# Nanobody variants against the ATP synthase epsilon chain

The target is the ATP synthase epsilon chain of *Gluconacetobacter diazotrophicus*.

Target sequence: MMPIKVEIVSPEKVLFSRAVDMALIPGLEGDIAAMPDHAPMMLLLRGGVVELHQDGAVTDRFFVAGGFADMTETSCTILADQATALSDLSVEAAQARLAELEASYDKADKMNVPVLDLLMAKMQSARAEIEAAGGPAVQGA

Starting nanobody, numbered sequentially along the chain: QLQLVESGGGLVQAGGSMRLSCAASRNIYSILLGWHRQAPGKQRELVAKIFKRFTIYADSVKGRFTISRDNTKNTVYLQMNSLKVEDTAVYYCAADEESVEEDYWGQGTQVTVSS

The predicted pose of the binder on its target:
Amino acid sequence: MMPIKVEIVSPEKVLFSRAVDMALIPGLEGDIAAMPDHAPMMLLLRGGVVELHQDGAVTDRFFVAGGFADMTETSCTILADQATALSDLSVEAAQARLAELEASYDKADKMNVPVLDLLMAKMQSARAEIEAAGGPAVQGA
Amino acid sequence: QLQLVESGGGLVQAGGSMRLSCAASRNIYSILLGWHRQAPGKQRELVAKIFKRFTIYADSVKGRFTISRDNTKNTVYLQMNSLKVEDTAVYYCAADEESVEEDYWGQGTQVTVSS
């Protein structure tokens, strides 16, 4: 079984570049497994955790704030809007960012669909980030 | 190691165009490479990056700046159009690789946009 080369790249740096057995990727429509011989595709990502698997175990986890993945039969390149190793996440920082986004959403023109969609995507990502960092679920009570 | 040399900066009038070059000392296809800038009194910020066939732009420059690469010359270019006074900054070529502990930075090139 051939491994798949996975690269995780943000605008600031290359966070991961190594061959693995499989990656679980937070696709917009649901989680997708990138593994050898997967049909070529591109998909949009939601905020969520990329899991890297080697020898039956999870070896690395990264939080991505959105972006896209370019998958081929032998490689997967994740271009993330932002990407962070799970150990570097801050519950407090993610909660503060969610609060700012919720305030922006409350003030936004409800007829401006593109702005609302963008804010909703960022809020989804912030909520996922809080959960990935080990914080409580942060849905409005 | 990787060495980066910027060129092409200078003085230009608002609305004008300028092209920056960043020559690398080795192949750059699988290296995250591109440009940051720092205006006086401000933090350094991303401008544009290229990785393989993919490009990344800061929102403030989308539609005005274009990053491109010539792999045969190991060179990345930043074409800057419709320049504004707010684009005045030192522009730094920068590179990152996962297996290298430190980022690589050029010495910077001054771009000054006059009104």
């Amino acid at each position: 079984m051939m491994p798949i080369k996975v690269e995780i790249v943000s605008p600031e740096k290359v966070l991961f570049s190594r061959a693995v057995d499989m990656a679980l990727i937070p696709g917009l429509e649901g989680d997708i497994a990138a593994m050898p011989d997967h049909a070529p595709m591109m998909l949009l990502l939601r905020g969520g955790v990329v899991e890297l698997h080697q020898d039956g175990a999870v070896t690395d986890r990264f939080f991505v704030a959105g972006g896209f993945a370019d998958m081929t039969e032998t490689s997967c390149t994740i271009l993330a809007d932002q990407a962070t190793a799970l150990s570097d996440l801050s519950v407090e920082a993610a909660q503060a960012r969610l609060a700012e986004l919720e305030a922006s959403y409350d003030k936004a023109d409800k007829m401006n669909v593109p702005v609302l969609d963008l804010l909703m995507a960022k809020m989804q990502s912030a909520r996922a980030e809080i959960e990935a960092a080990g914080g409580p679920a942060v849905q409005g009570a | 190691q990787l060495q980066l040399v910027e060129s092409g900066g200078g003085l230009v009038q608002a609305g004008g165009s300028m092209r920056l070059s960043c020559a690398a000392s080795r192949n750059i296809y699988s290296i995250l490479l591109g440009w940051h800038r720092q205006a006086p009194g401000k933090q350094r910020e991303l401008v544009a990056k290229i990785f393989k066939r993919f490009t990344i732009y800061a929102d403030s420059v989308k539609g005005r700046f274009t990053i491109s690469r010539d792999n045969t010359k190991n060179t990345v270019y930043l074409q800057m159009n419709s320049l504004k006074v707010e684009d005045t900054a030192v522009y730094y070529c920068a590179a990152d690789e996962e297996s290298v502990e430190e980022d690589y930075w050029g010495q910077g090139t001054q771009v000054t946009v006059s009104s």

Every structure and every effect on binding described here comes from computation, not from experiment.

## 1. L33V and S99D

The starting binder has no reliable pose from which to read contacts. What would you expect from L33V in CDR1 together with S99D in CDR3?

Result: Expect stronger binding, probably. This variant becomes the reference, the design that new replacements are made on and compared with. Neither V33 nor D99 steadily touches the target, so contacts do not explain the gain.

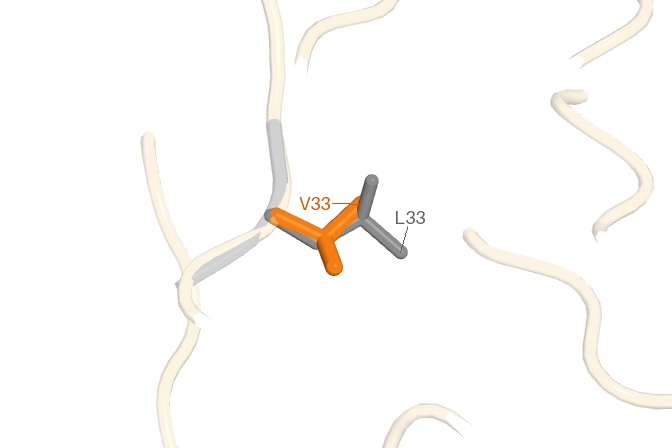
L33V has no target residue near enough to draw; close-ups show old side chains in gray, new ones in orange and target residues in blue. In every panel, a dashed line is a polar contact in that particular model; the text goes by what most predictions agree on, which may be fewer bonds.

## 2. L32I

In CDR1, L32 rests against target V9 and K13. Is L32I likely to harm binding?

Result: Yes, the predicted harm is large, and no dependable pose remains. Isoleucine is just as bulky but branches closer to the backbone, which suggests that shape matters here.

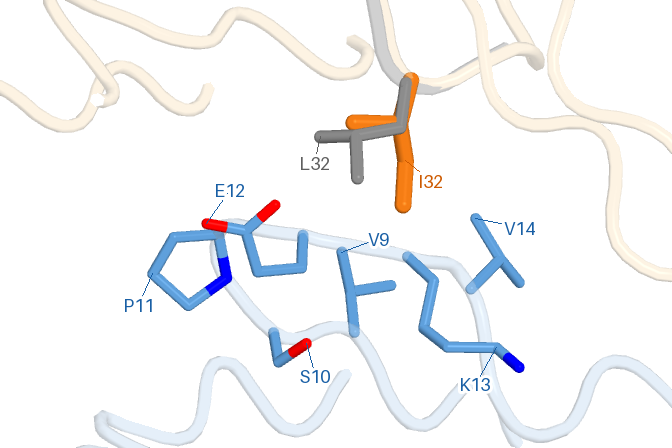
L32I, overlaid on the reference pose, beside target V9 through V14.

## 3. D96I and E98M

In CDR3, D96 touches target K13 and hydrogen-bonds to the V14 backbone. Binder E98 lies against target V14, F16 and S17 and forms a salt bridge with R18. Do D96I and E98M together hurt or help?

Result: They hurt predicted binding badly, leaving the pose uncertain. Hydrophobic side chains cannot supply those polar interactions, which may explain the loss.

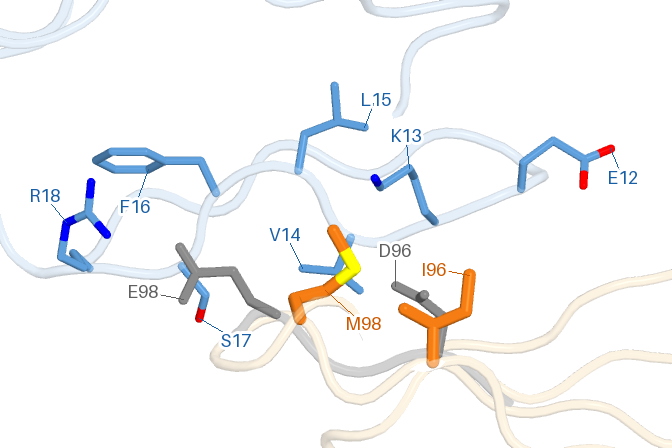
D96I and E98M, overlaid on the reference pose, beside target E12 through R18.

## 4. L32V and F54M

Binder L32 contacts target V9 and K13, while F54 in CDR2 covers target strand residues F68, D70, T77 and L79. What would you expect from L32V with F54M?

Result: Expect much weaker binding, with no trustworthy pose. Valine branches early, as isoleucine does, and may misfit similarly, but the share of F54M is unknown.

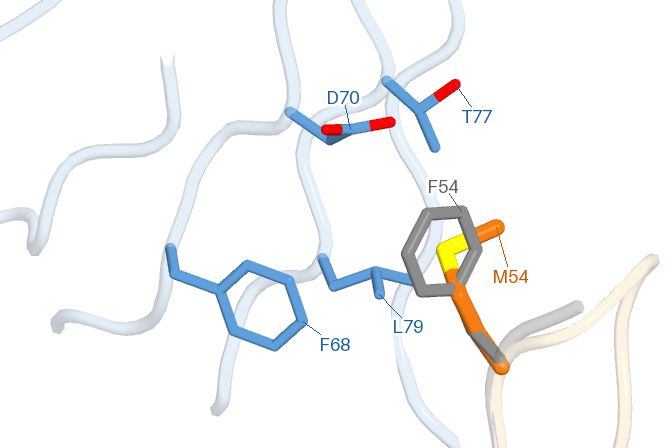
F54M, overlaid on the reference pose, with target F68, D70, T77 and L79.

## 5. K52E

K52 in CDR2 forms a salt bridge with target E7. Is K52E likely to be harmful?

Result: Yes, severely so in the prediction, and the binder cannot be placed reliably. Reversing the charge probably turns attraction to target E7 into repulsion.

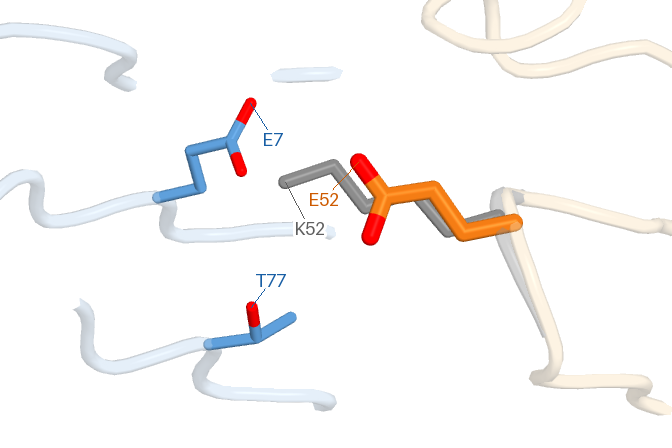
K52E, overlaid on the reference pose, near target E7 and T77.

## 6. K49V

K49 in CDR2 hydrogen-bonds to the backbone of P11, in a target loop. Does K49V hurt or help?

Result: It hurts modelled binding greatly, and no convincing pose emerges. Valine's short side chain cannot donate a hydrogen bond, so a tether to the loop is presumably lost.

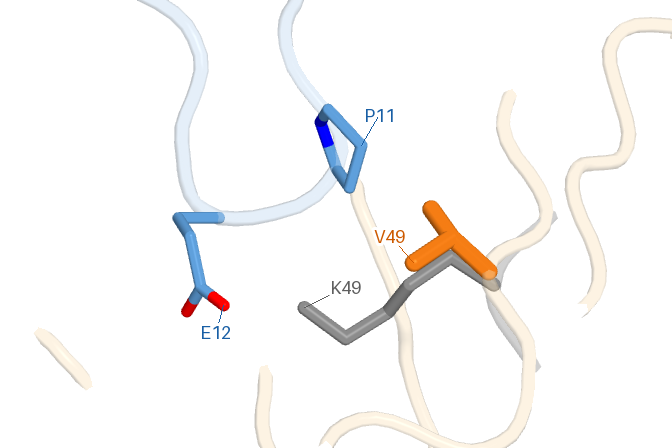
K49V, overlaid on the reference pose, near target P11 and E12.

## 7. F51W and K52R

F51 in CDR2 lies across target E7, V9 and T77, and its neighbor K52 pairs with that same E7. What should F51W with K52R do?

Result: Expect far weaker binding and an uncertain pose. Aromatic character and positive charge both survive, so the extra bulk of either side chain may be responsible.

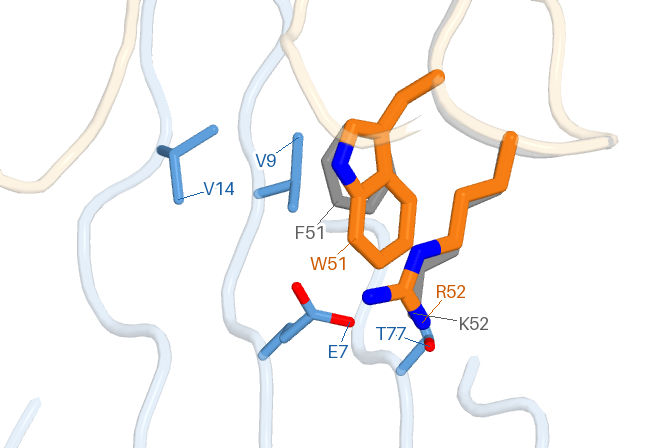
F51W and K52R, overlaid on the reference pose, with target E7, V9, V14 and T77.

## 8. K52Y and E98S

Binder K52 pairs with target E7. Binder E98 pairs with target R18 and touches V14, F16 and S17. Is K52Y with E98S likely to harm binding?

Result: Yes, the computed loss is large, with no reliable pose. Both salt bridges lose their binder charge, a plausible cause, though the two effects cannot be separated.

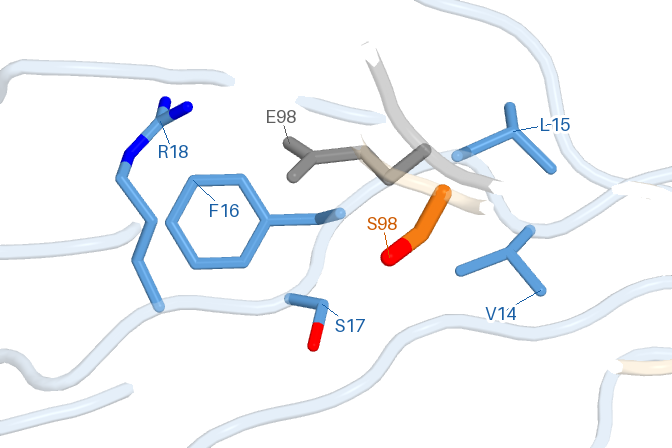
E98S, overlaid on the reference pose, beside target V14 through R18.

## 9. D96N and E98A

Binder D96 meets target K13 and the V14 backbone, while binder E98 reaches target V14, F16, S17 and R18. Do D96N and E98A hurt or help?

Result: They help predicted binding, and this variant becomes the reference. N96 keeps the packing and hydrogen bond, while A98 touches only target V14. Binder D99 takes over the salt bridge to target R18, and binder L32 gains contact with target E12. The loop may benefit from shedding negative charge while keeping its polar links, though neither replacement can be credited alone.

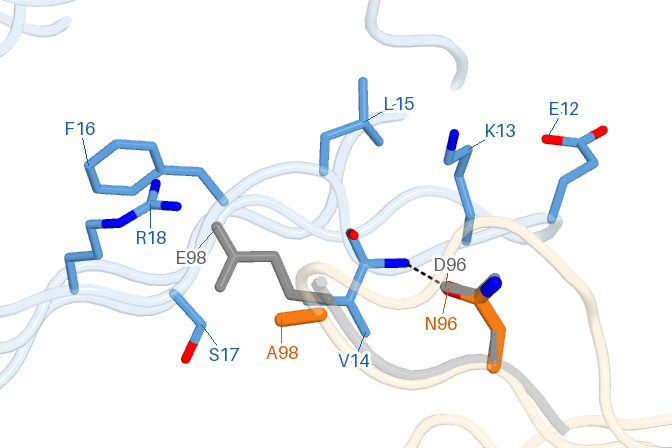
D96N and E98A beside target E12 through R18.

## 10. F51M and F54N

Binder F51 now touches target E7, V9, V14 and T77, and binder F54 covers target F68, D70, T77 and L79. What would you expect from F51M with F54N?

Result: Expect weaker binding, likely. M51 keeps only target V9 and V14. N54 touches target F68 and L79 and hydrogen-bonds to D70, while binder I56 gains target L79. The new contacts apparently do not repay the lost hydrophobic packing.

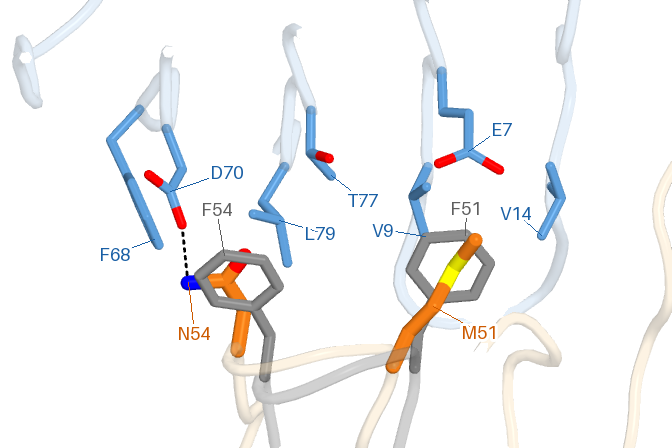
F51M and F54N with target E7, V9, V14, F68, D70, T77 and L79.

## 11. F51H

The reference keeps F51 against target E7, V9, V14 and T77. Is F51H likely to be harmful?

Result: Yes, predicted binding weakens. H51 hydrogen-bonds to target E7 and touches V9, but loses V14 and T77. A smaller, more polar ring seems to cover these strands less well.

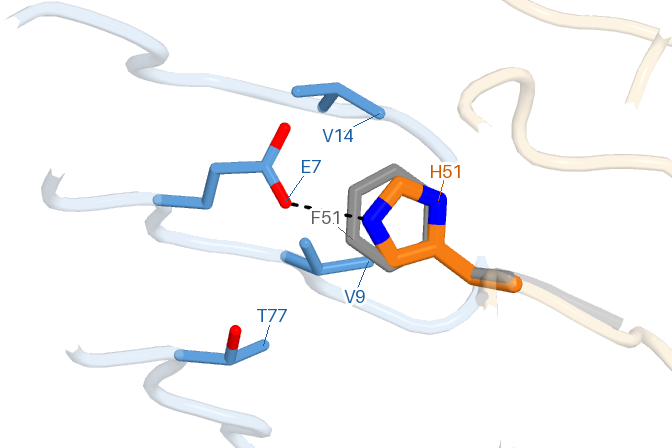
F51H with target E7, V9, V14 and T77.

## 12. S30H and F51Q

S30 in CDR1 only grazes target E7, while binder F51 spans target E7, V9, V14 and T77. Does S30H with F51Q hurt or help?

Result: The pair hurts greatly in the model, and the pose becomes unreliable. Losing the hydrophobic ring is a reasonable suspect, although S30H may contribute.

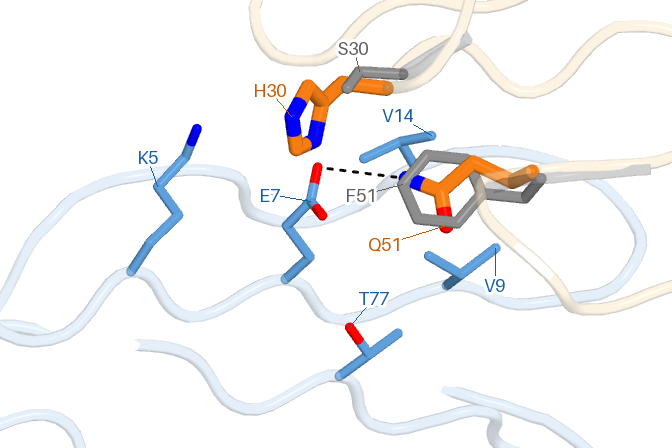
S30H and F51Q with target K5, E7, V9, V14 and T77.

## 13. D99E

D99 in CDR3 forms a salt bridge with target R18. What would you expect from D99E?

Result: Expect roughly unchanged binding, and the reference keeps D99. E99 makes the same bridge, suggesting that this contact tolerates a longer acidic side chain.

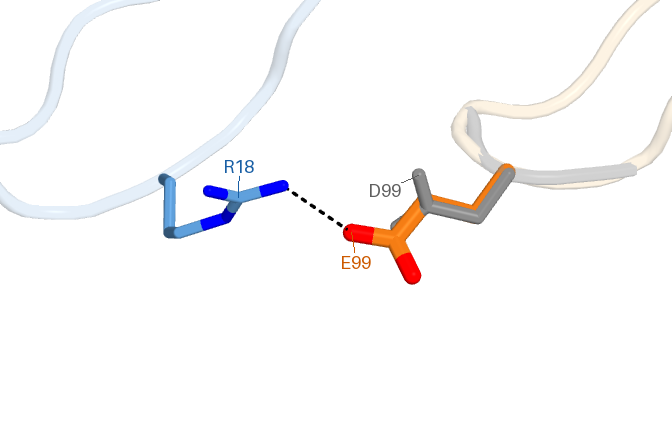
D99E beside target R18.

## 14. F51I

Consider binder F51 again, lying over target E7, V9, V14 and T77. Is F51I likely to harm binding?

Result: Yes, predicted binding falls sharply. I51 reaches only target V9. Hydrophobicity alone appears insufficient, perhaps because a compact, branched side chain lacks the ring's reach.

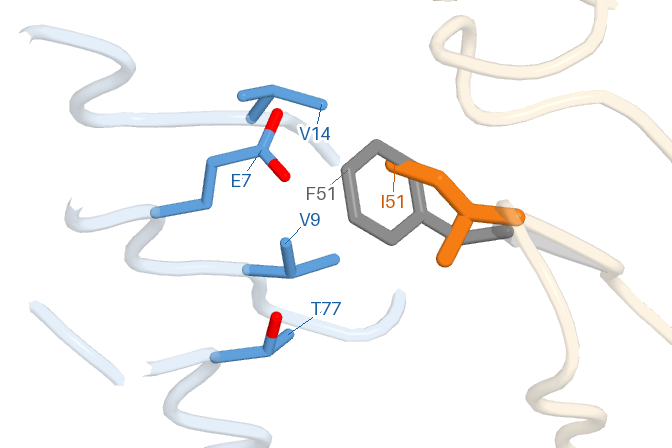
F51I with target E7, V9, V14 and T77.

## 15. F54L

Binder F54 sits on target F68, D70, T77 and L79. Does F54L hurt or help?

Result: It helps computed binding, and this variant becomes the reference. L54 keeps those partners and adds target M42 and I78. Binder L32 and K49 gain packing against target P11, and binder I56 against target L79, while binder F51 loses target V14. The smaller leucine may nestle further into this largely hydrophobic patch, letting other residues settle closer.

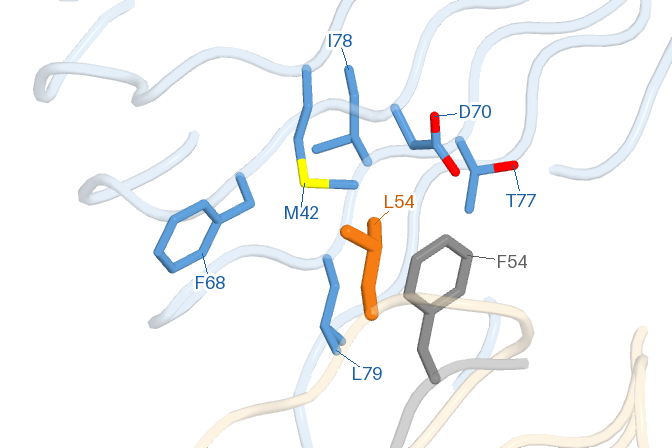
F54L with target M42, F68, D70, T77, I78 and L79.

## 16. L32W and L54H

Binder L32 now touches target V9, P11, E12 and K13, and binder L54 meets target M42, F68, D70 and T77 through L79. What should L32W with L54H do?

Result: Expect much weaker binding, without a dependable pose. Tryptophan may crowd the target loop, histidine may be too polar for its patch, or both.

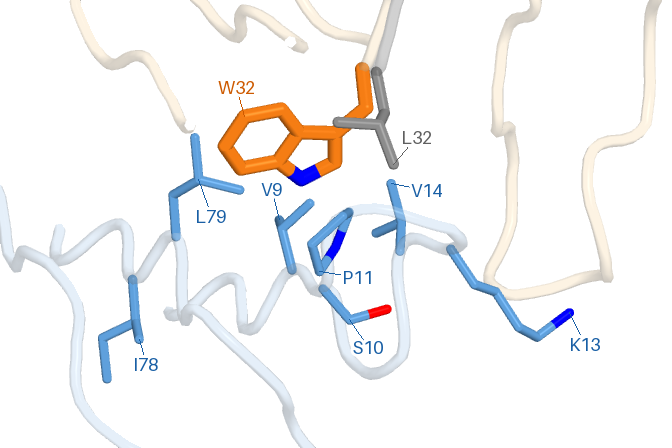
L32W, overlaid on the reference pose, with target V9, S10, P11, K13, V14, I78 and L79.

## 17. L32R and K49Y

Binder L32 rests on target V9 and P11 through K13. Binder K49 touches target P11 and hydrogen-bonds to its backbone. Is L32R with K49Y likely to be harmful?

Result: Yes, predicted binding is weaker, so the reference stands. R32 keeps leucine's partners and hydrogen-bonds to the target P11 backbone. Y49 bonds to the backbone of target V9 and A80 and touches V9, S10, P11 and L79. Binder F51 gains target L79, while binder I56 trades target P11 and D81 for F68. The added contacts do not explain the decline, though burying arginine's charge could be costly.

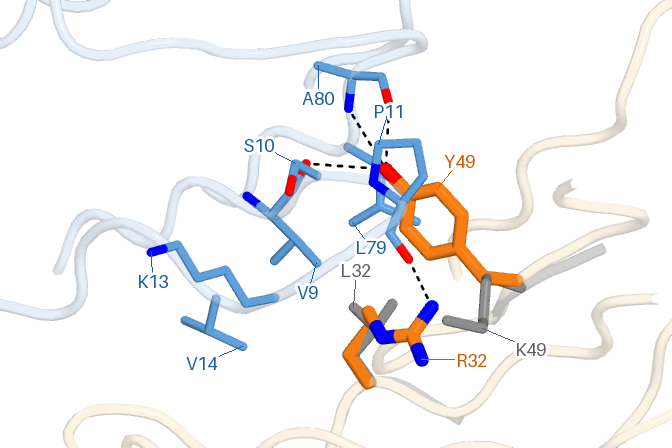
L32R and K49Y with target V9, S10, P11, K13, V14, L79 and A80.

## What this target wants

The best design is variant 15, carrying L33V, F54L, D96N, E98A and S99D. It has a confidently modelled interface and is predicted to bind far better than the start.

Final sequence: QLQLVESGGGLVQAGGSMRLSCAASRNIYSILVGWHRQAPGKQRELVAKIFKRLTIYADSVKGRFTISRDNTKNTVYLQMNSLKVEDTAVYYCAANEADVEEDYWGQGTQVTVSS

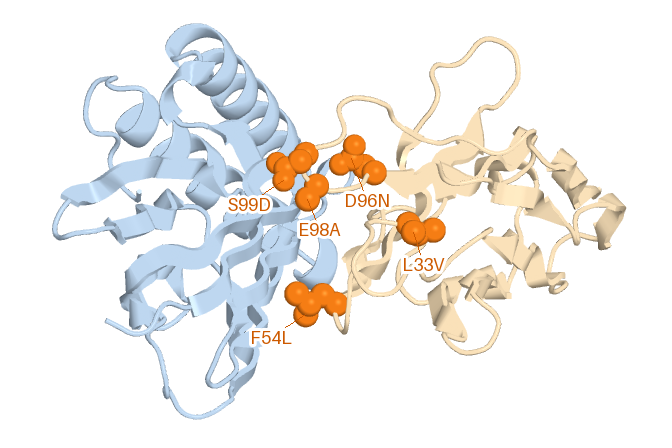
The final complex, with the target pale blue, the binder pale orange and side chains that differ from the start as orange spheres.

The predictions favor well-fitted hydrophobic side chains on the binder: leucine at 32 against target V9 and the P11 loop, phenylalanine at 51 across target E7, V9 and T77, and leucine at 54 in the patch around target F68 and L79.

Around these, they favor lysine at 49 for the target P11 backbone and lysine at 52 for target E7. In CDR3, they favor N96, bonded to the target V14 backbone, combined with a small A98 and either acidic residue at 99 facing target R18.

Other modelled contacts are untested by replacement. Binder L46 touches target P11, binder I56 meets target P11, L79 and D81, binder R53 pairs with target D70, and binder D59 meets target L118 and K122.

The predictions argue against isoleucine at 32, valine at 49, a negative charge at 52 and giving up phenylalanine at 51. On the evidence of paired replacements only, they also disfavor bulky or charged residues at 32, polar ones at 54, and large hydrophobic ones at 96 and 98. At this site, an added hydrogen bond appears a poor trade for well-fitted packing.